The target is a Bacillota envelope stress response protein of the Asp23/Gls24 family: MPSGDTMAQEYVLIQPDHAHLGQIALTKEVFEMIARIACEEEDGVAGLDVGPLKRPVLCKIQDNLLNVHVEVKIKYGSNVSKVCEDLQLKIFQAVLQMTDLKCNLIDIKVAGFAFNAH

The starting nanobody, numbered sequentially along its chain, is: QVQLVESGGGLVQAGGSLRLSCAASESISSLAIMGWFRQAPGPEREFVATIKISDGETYYRNSVKGRFTISRDNAKNTVYLQMNNMKPEDTAVYYCAALRLTGLRIRGGFNYWGQGTQVTVSS

Folding the sequences together gives this model.
């Protein structure tokens, strides 16, 4: 029977149970929170593209690969490519520093612009 | 395409210092991030420090914060790791790594790796 080609995961194990005390795992919500904070801190980003049926920050974990997706609005007048590249790098480095894990993919979708945003 | 060459490894007594260098074969201004990883017997390579080349923003593994400093010299196409107050736990092969963004894509982490330099801390 062919096994599934990918394994969707809700967490990544960071410490297996070697002392019979249990396991330590990071849920995808950890990575989503790191990415959310990075979006809030990045200078050219006006904000996340929030809404009732929107999920502007999403982490998918497949075969221990971290794929992060964010949907943002950019401050009008900003260089979109530069802002998006800087955001990607901020997310990558923050995840690496906090978790010792490397992101496999960081996708940025620009949903629009905002005026006079922070 | 970018070749990374580490140097400065060796034997040091606990509490001592070493400075590692990573020379790149081309301008590092074309790279997004450079950093250092290490591998001791047993565990996989672990993150030590990274630096964003464009603005110098740095990130450190918590166990080395305050003891290690990553820096860059764009004119020499070189990244350094100054390691102070070294401990036996710092014994490892240290690898330089670099990330180049291509089309706003990060795939599998760092694109380029050096061959490694041995650092040994004795009591």
């Amino acid at each position: 029977m062919p096994s599934g080609d990918t394994m969707a995961q809700e967490y990544v194990l960071i410490q297996p149970d070697h002392a019979h005390l249990g396991q330590i795992a990071l849920t995808k919500e950890v990575f989503e929170m790191i990415a959310r904070i990075a979006c809030e801190e990045e200078d050219g980003v006006a904000g996340l593209d929030v809404g009732p049926l929107k999920r502007p920050v999403l982490c998918k974990i497949q075969d221990n690969l971290l794929n992060v997706h964010v949907e943002v609005k950019i401050k009008y007048g900003s260089n979109v490519s530069k802002v998006c590249e800087d955001l990607q790098l901020k997310i990558f480095q923050a995840v690496l520093q906090m978790t010792d894990l490397k992101c496999n993919l960081i996708d940025i979708k620009v949903a629009g612009f905002a005026f006079n945003a922070h | 395409q970018v070749q990374l060459v580490e140097s400065g490894g060796g034997l040091v007594q606990a509490g001592g210092s070493l400075r590692l260098s990573c020379a790149a074969s081309e301008s590092i201004s074309s790279l997004a991030i450079m950093g250092w990883f290490r591998q001791a017997p047993g565990p996989e390579r672990e993150f030590v420090a990274t630096i964003k080349i464009s603005d110098g923003e740095t990130y450190y593994r918590n166990s080395v914060k305050g003891r290690f400093t990553i820096s860059r010299d764009n004119a020499k196409n070189t990244v350094y790791l100054q390691m102070n107050n070294m401990k036996p736990e710092d014994t490892a092969v240290y690898y330089c790594a670099a990330l180049r963004l291509t089309g706003l894509r990060i795939r599998g982490g760092f694109n380029y790796w050096g061959q490694g330099t041995q650092v040994t801390v004795s009591s």

All structures and outcomes here are computed predictions, untested by experiment.

What does L101W+R105Q+I106V do? In CDR3, Leu101 contacts target Glu85 and Leu89, Ile106 contacts target Gln88 and Phe92, and Arg105 grazes the surface.

Prediction: The mutant comes out behind the start. Trp101 adds target Gln88 and Gln105 hydrogen-bonds to target Asp107, but Val106 loses Gln88 and the binder's Leu104 leaves Glu85. Those losses may outweigh the gains.

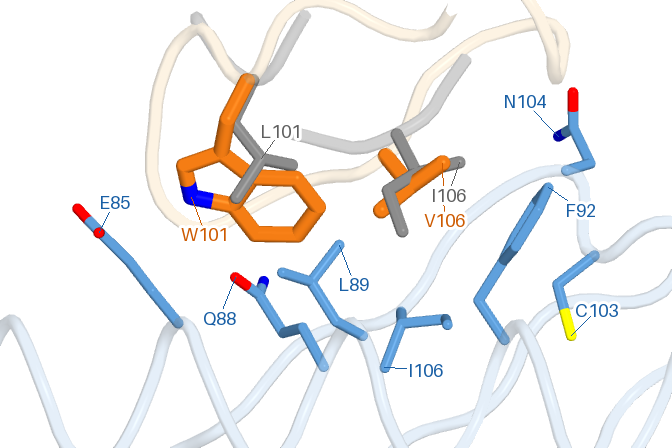
I106V and L101W near target Glu85, Gln88, Leu89 and Phe92, with old side chains gray, new ones orange and the target blue. Throughout, dashed lines are the polar contacts of just the one model drawn; the text counts only contacts that most of the models share.

How does T50I fare, given that Thr50 in CDR2 hydrogen-bonds to target Gln93?

Prediction: It falls far behind, with no reliable placement on the target. Isoleucine is bulkier and lacks a hydroxyl, so size, polarity or both probably matter here.

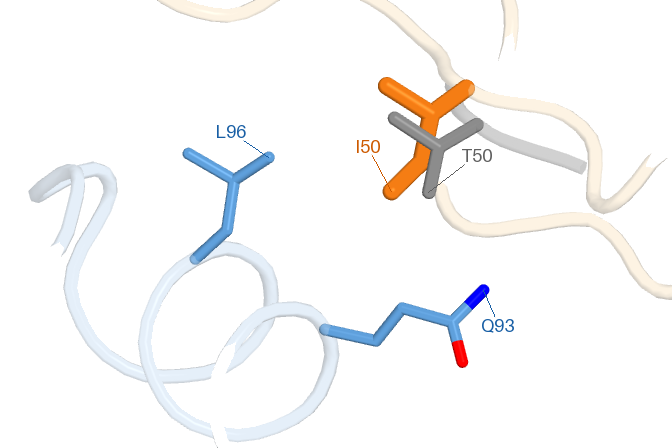
T50I beside target Gln93 and Leu96.

What about L104R? Leu104 in CDR3 rests on target Glu85, and its backbone hydrogen-bonds to Gln88.

Prediction: This comes out ahead and becomes the working design. Arg104 keeps the backbone bond, reaches target Ser81 and forms a salt bridge with Glu85, whose charge likely suits arginine better than leucine. The binder's Ile106 and Tyr60 also gain backbone hydrogen bonds.

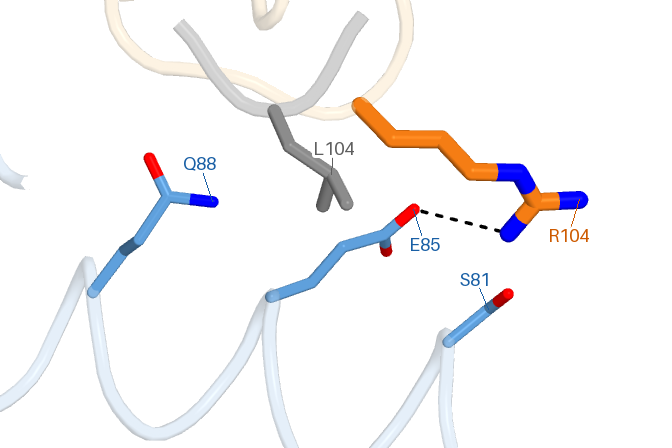
L104R with target Ser81, Glu85 and Gln88.

What follows from T50R+R104N+R105Y? Thr50 bonds to target Gln93, Arg104 pairs with Glu85, and Arg105 makes only glancing contact.

Prediction: The mutant lands far behind the working design, and its position is uncertain. Losing both the hydroxyl and the salt bridge is a plausible cause.

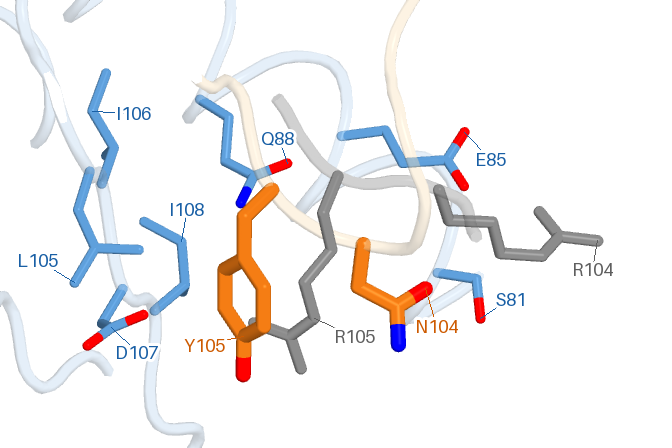
R104N and R105Y near target Glu85, Gln88 and Asp107.

How does T50Q+Y59E+F110L compare? Thr50 bonds to target Gln93, Tyr59 in CDR2 lies across Gln93, Ala94 and Gln97, and Phe110 in CDR3 meets Phe92 and Leu96.

Prediction: Far behind, without a dependable model of the complex. Removing aromatic rings from the target's helix may hurt, though the change at 50 could suffice.

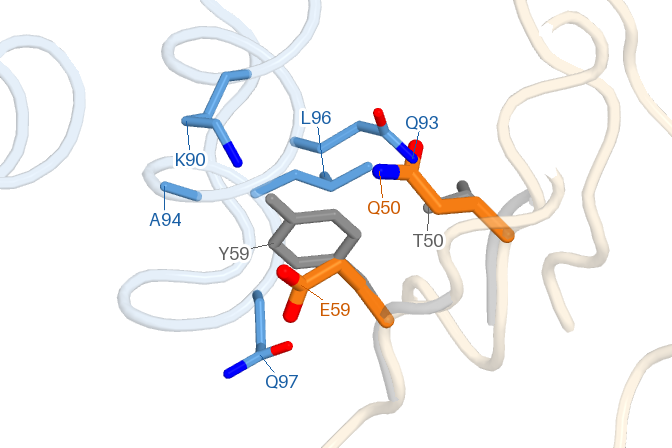
Y59E and T50Q overlaid on the earlier pose, by target Gln93 and Gln97.

And I106Y+G108T+F110G? The binder's Ile106 touches target Gln88, Leu89 and Phe92, Gly108 brushes Asn104, and Phe110 covers Phe92 and Leu96.

Prediction: This too trails by a wide margin and finds no clear placement. Glycine strips away a hydrophobic side chain, while the larger residues may crowd the loop.

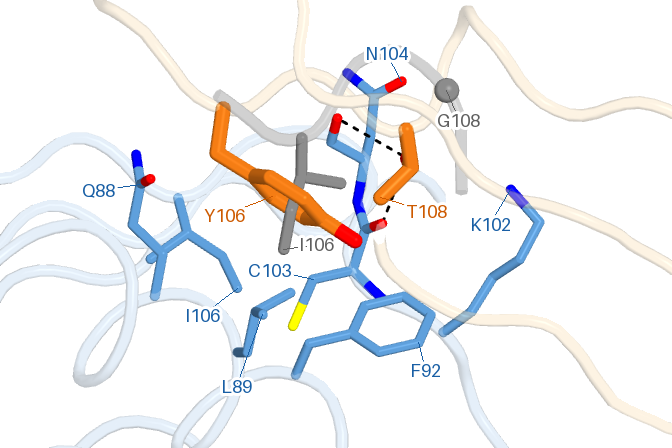
I106Y and G108T near target Gln88, Phe92 and Asn104.

Where does Y59L+L99A+F110W land? Tyr59 spans target Gln93, Ala94 and Gln97, while Leu99 and Phe110 both touch Phe92.

Prediction: It lands far behind, with no trustworthy structure. All the replacements are hydrophobic, which suggests that shape matters as well.

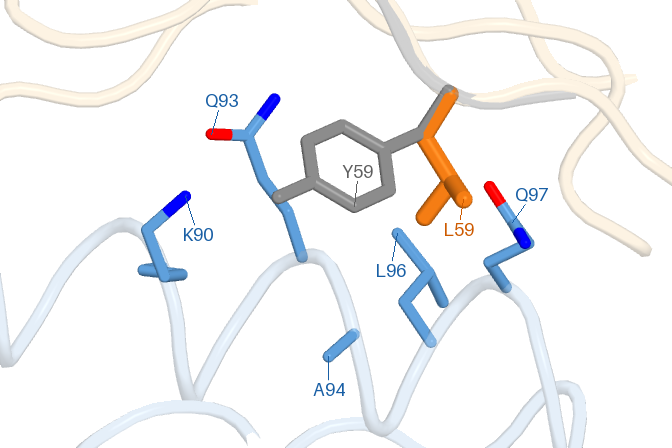
Y59L overlaid on the earlier pose, by target Gln93, Ala94 and Gln97.

What happens with K52R, where Lys52 in CDR2 forms a salt bridge with target Asp86?

Prediction: The mutant drops far behind. Arg52 bonds to the backbone of Asp86 and touches Leu89, but loses the salt bridge and sits near the target's positive Lys90. In this setting, the charges are probably poorly matched.

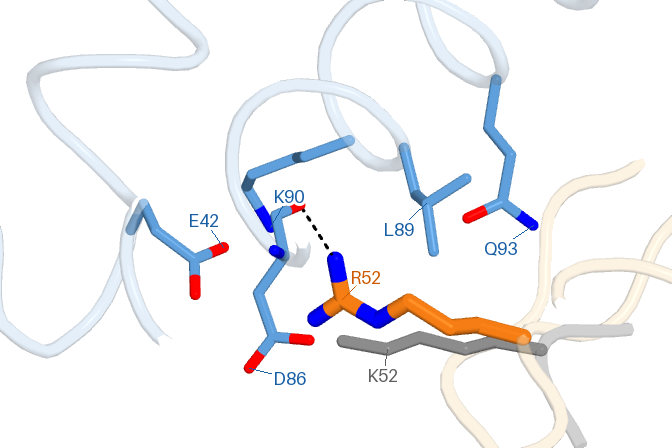
K52R among target Glu42, Asp86, Leu89 and Lys90.

What of Y59L+R104N+I106N? Tyr59 lies on the target's helix, Arg104 pairs with Glu85, and Ile106 contacts Gln88, Leu89 and Phe92.

Prediction: It comes out far behind and cannot be placed with confidence. Asparagine supplies neither a positive charge nor a hydrophobic surface, though the blame cannot be divided among the mutations.

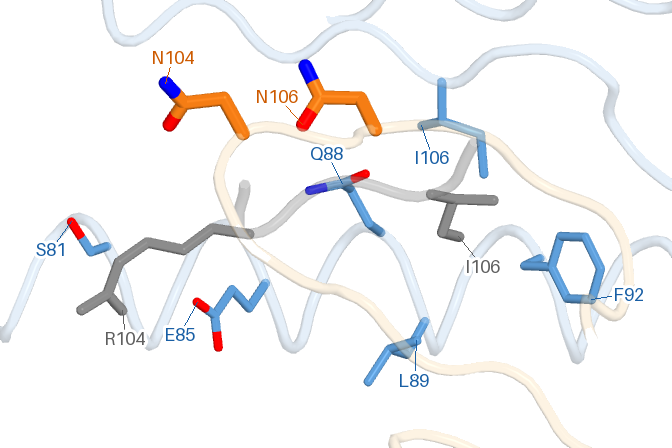
I106N and R104N overlaid on the earlier pose, by target Glu85, Gln88 and Phe92.

How about L101S+G103P+R104L? Leu101 and Arg104 both meet target Glu85, while Gly103 has no lasting contact.

Prediction: The result is far behind. Ser101 and Pro103 make no stable contact, Leu104 only skims target Gln88, and the binder's Ile106 loses Gln88 and Leu89. This part of CDR3 appears to loosen, perhaps partly because proline restricts its backbone.

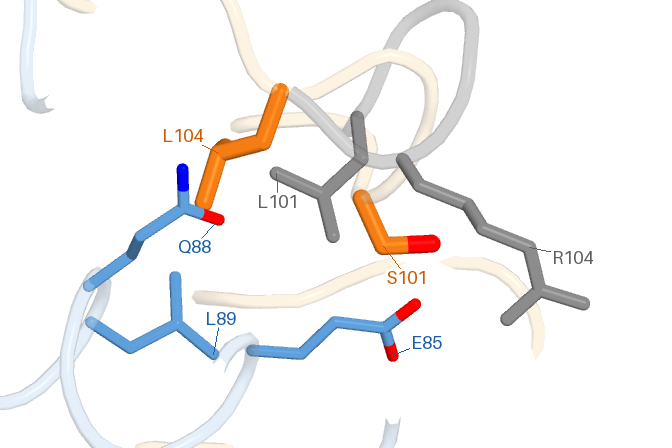
R104L and L101S near target Glu85, Gln88 and Leu89, with the old binder overlaid on the new pose.

What does Y59K do alone, replacing the ring on target Gln93, Ala94 and Gln97?

Prediction: It comes out behind. Lys59 keeps Gln93 and Gln97 but misses Ala94, and the binder's Lys52 loses its salt bridge. A flat ring likely covers this helix better than a flexible chain.

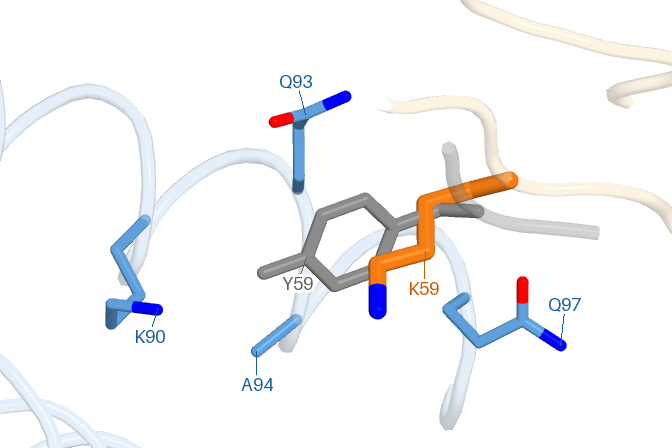
Y59K against target Gln93, Ala94 and Gln97.

And I33N+Y59L+R104K? Ile33 in CDR1 touches target Leu89, Phe92 and Gln93, Tyr59 lies further along that helix, and Arg104 pairs with Glu85.

Prediction: The mutant finishes far behind, its placement unresolved. Lysine preserves the charge, so the polar residue at 33 and the missing ring are likelier suspects.

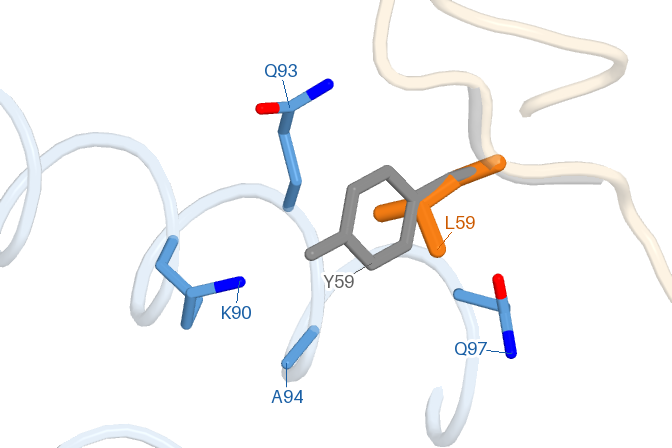
Y59L overlaid on the earlier pose, near target Lys90, Gln93 and Gln97.

What comes of E57L, given the salt bridge from Glu57 in CDR2 to target Lys90?

Prediction: It slips behind. Leu57 only grazes Lys90 and Gln93, apparently too little to replace the charge pair.

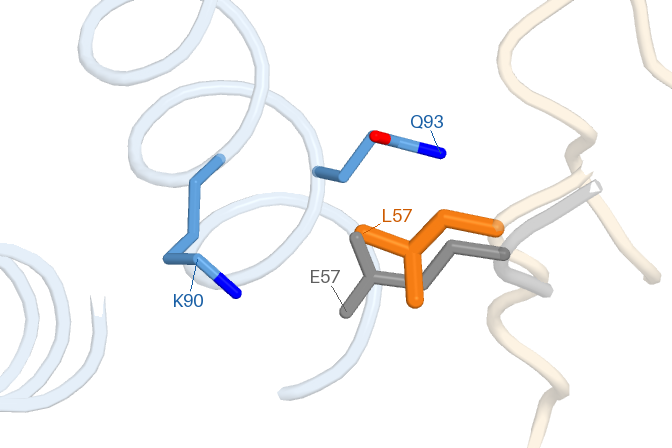
E57L beside target Lys90 and Gln93.

How does I33L fare, with Ile33 sitting against target Leu89, Phe92 and Gln93?

Prediction: It comes out about level and is not kept. Leu33 touches the same residues, suggesting that either branching pattern fits.

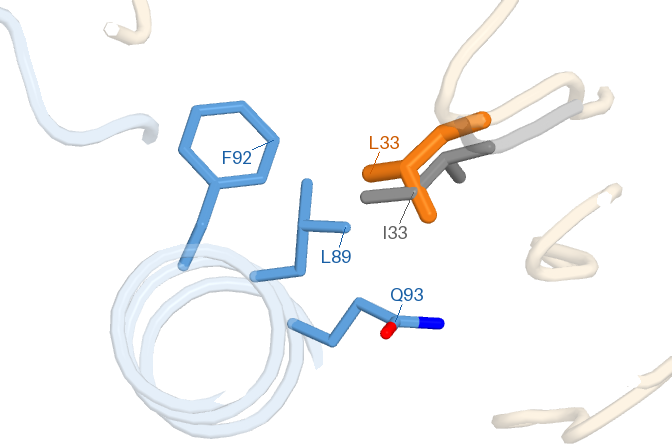
I33L with target Leu89, Phe92 and Gln93.

What does I51Y+K52R+E57L do? In CDR2, Ile51 brushes target Gln93, Lys52 pairs with Asp86, and Glu57 pairs with Lys90.

Prediction: The mutant moves ahead and becomes the working design, although K52R and E57L each fell behind alone. Arg52 now forms a salt bridge with target Glu42 while contacting Asp86 and Leu89. Leu57 rests on Lys90, its backbone bonding to Gln93. The binder's Ser54 and Asn62 gain hydrogen bonds to Asp86 and Gln97. Tyr51 still hardly touches the target, so the loop may settle differently when the mutations are combined.

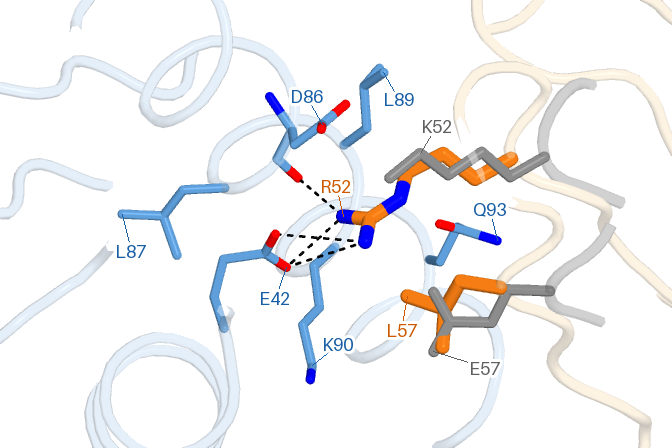
K52R and E57L among target Glu42, Asp86, Lys90 and Gln93.

Where does I33T+Y51R+F110W stand? Ile33 contacts target Leu89, Phe92 and Gln93, Tyr51 skims Gln93, and Phe110 meets Phe92 and Leu96.

Prediction: It stands far behind. Thr33 loses Phe92 and only grazes the others, Arg51 has no lasting contact, and Trp110 loses Leu96. Thinner hydrophobic packing is a likely cause.

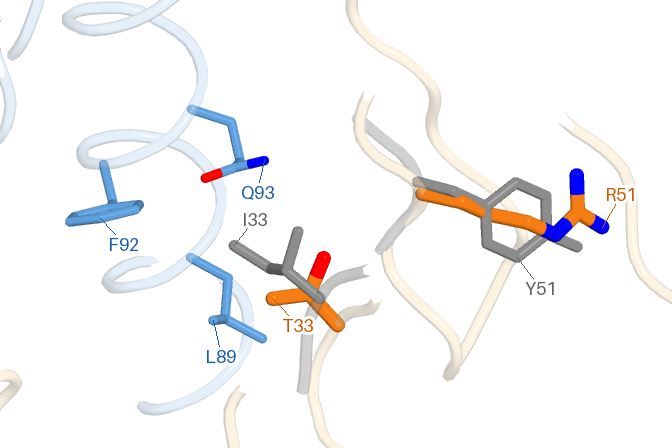
I33T and Y51R near target Leu89, Phe92 and Gln93.

What about A32S+I33L+R107Q? In CDR1, Ala32 touches target Leu89 and Ile33 touches Leu89, Phe92 and Gln93, while Arg107 in CDR3 brushes target Asn104.

Prediction: This comes out ahead and is kept. Ser32 and Gln107 match their predecessors' contacts, while Leu33 loses Leu89 and the binder's Leu99 loses Phe92. The contacts do not explain the gain.

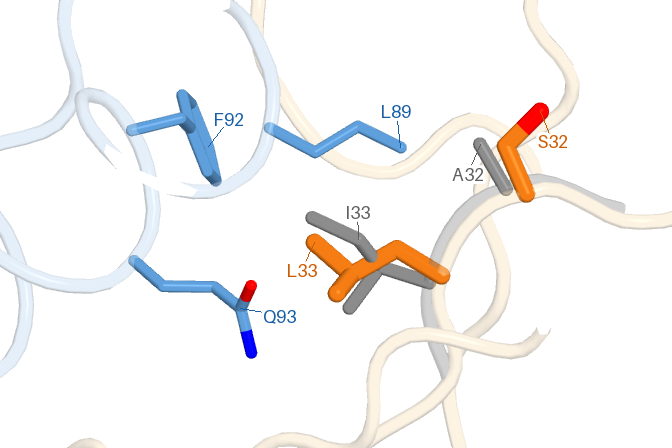
I33L and A32S by target Leu89, Phe92 and Gln93.

The best design, far ahead of the start in the prediction and with a confidently modelled interface, carries A32S+I33L+I51Y+K52R+E57L+L104R+R107Q: QVQLVESGGGLVQAGGSLRLSCAASESISSLSLMGWFRQAPGPEREFVATYRISDGLTYYRNSVKGRFTISRDNAKNTVYLQMNNMKPEDTAVYYCAALRLTGRRIQGGFNYWGQGTQVTVSS

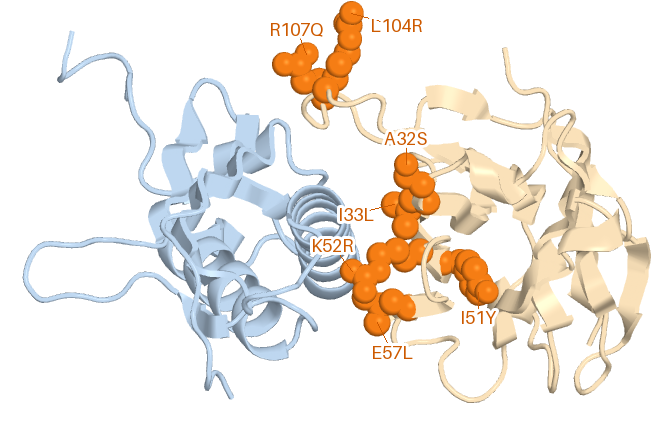
The final complex, with the target pale blue, the binder pale orange and the changed side chains as orange spheres.

What does this target want from a binder? The predictions favor covering its helix from Glu85 to Gln97. Around target Leu89 and Phe92, they favor hydrophobic binder residues: isoleucine or leucine at 33, Leu101, Ile106 and Phe110. Small, polar Thr50 suits target Gln93, and aromatic Tyr59 suits the stretch beyond. The framework contributes throughout, with Phe47 on target Leu96 and Gln97, and Arg61 paired with Asp100.

Positive charge is favored near the target's acidic residues, depending on context. Arg104 helped when introduced beside Glu85, although that salt bridge is not among the final contacts. Arg52, which reaches Glu42, came out ahead only alongside Tyr51 and Leu57.

The predictions argue against making K52R or E57L alone, replacing Thr50 or Tyr59, and, on the weaker evidence of combined mutations, shrinking or enlarging the hydrophobic side chains around target Phe92.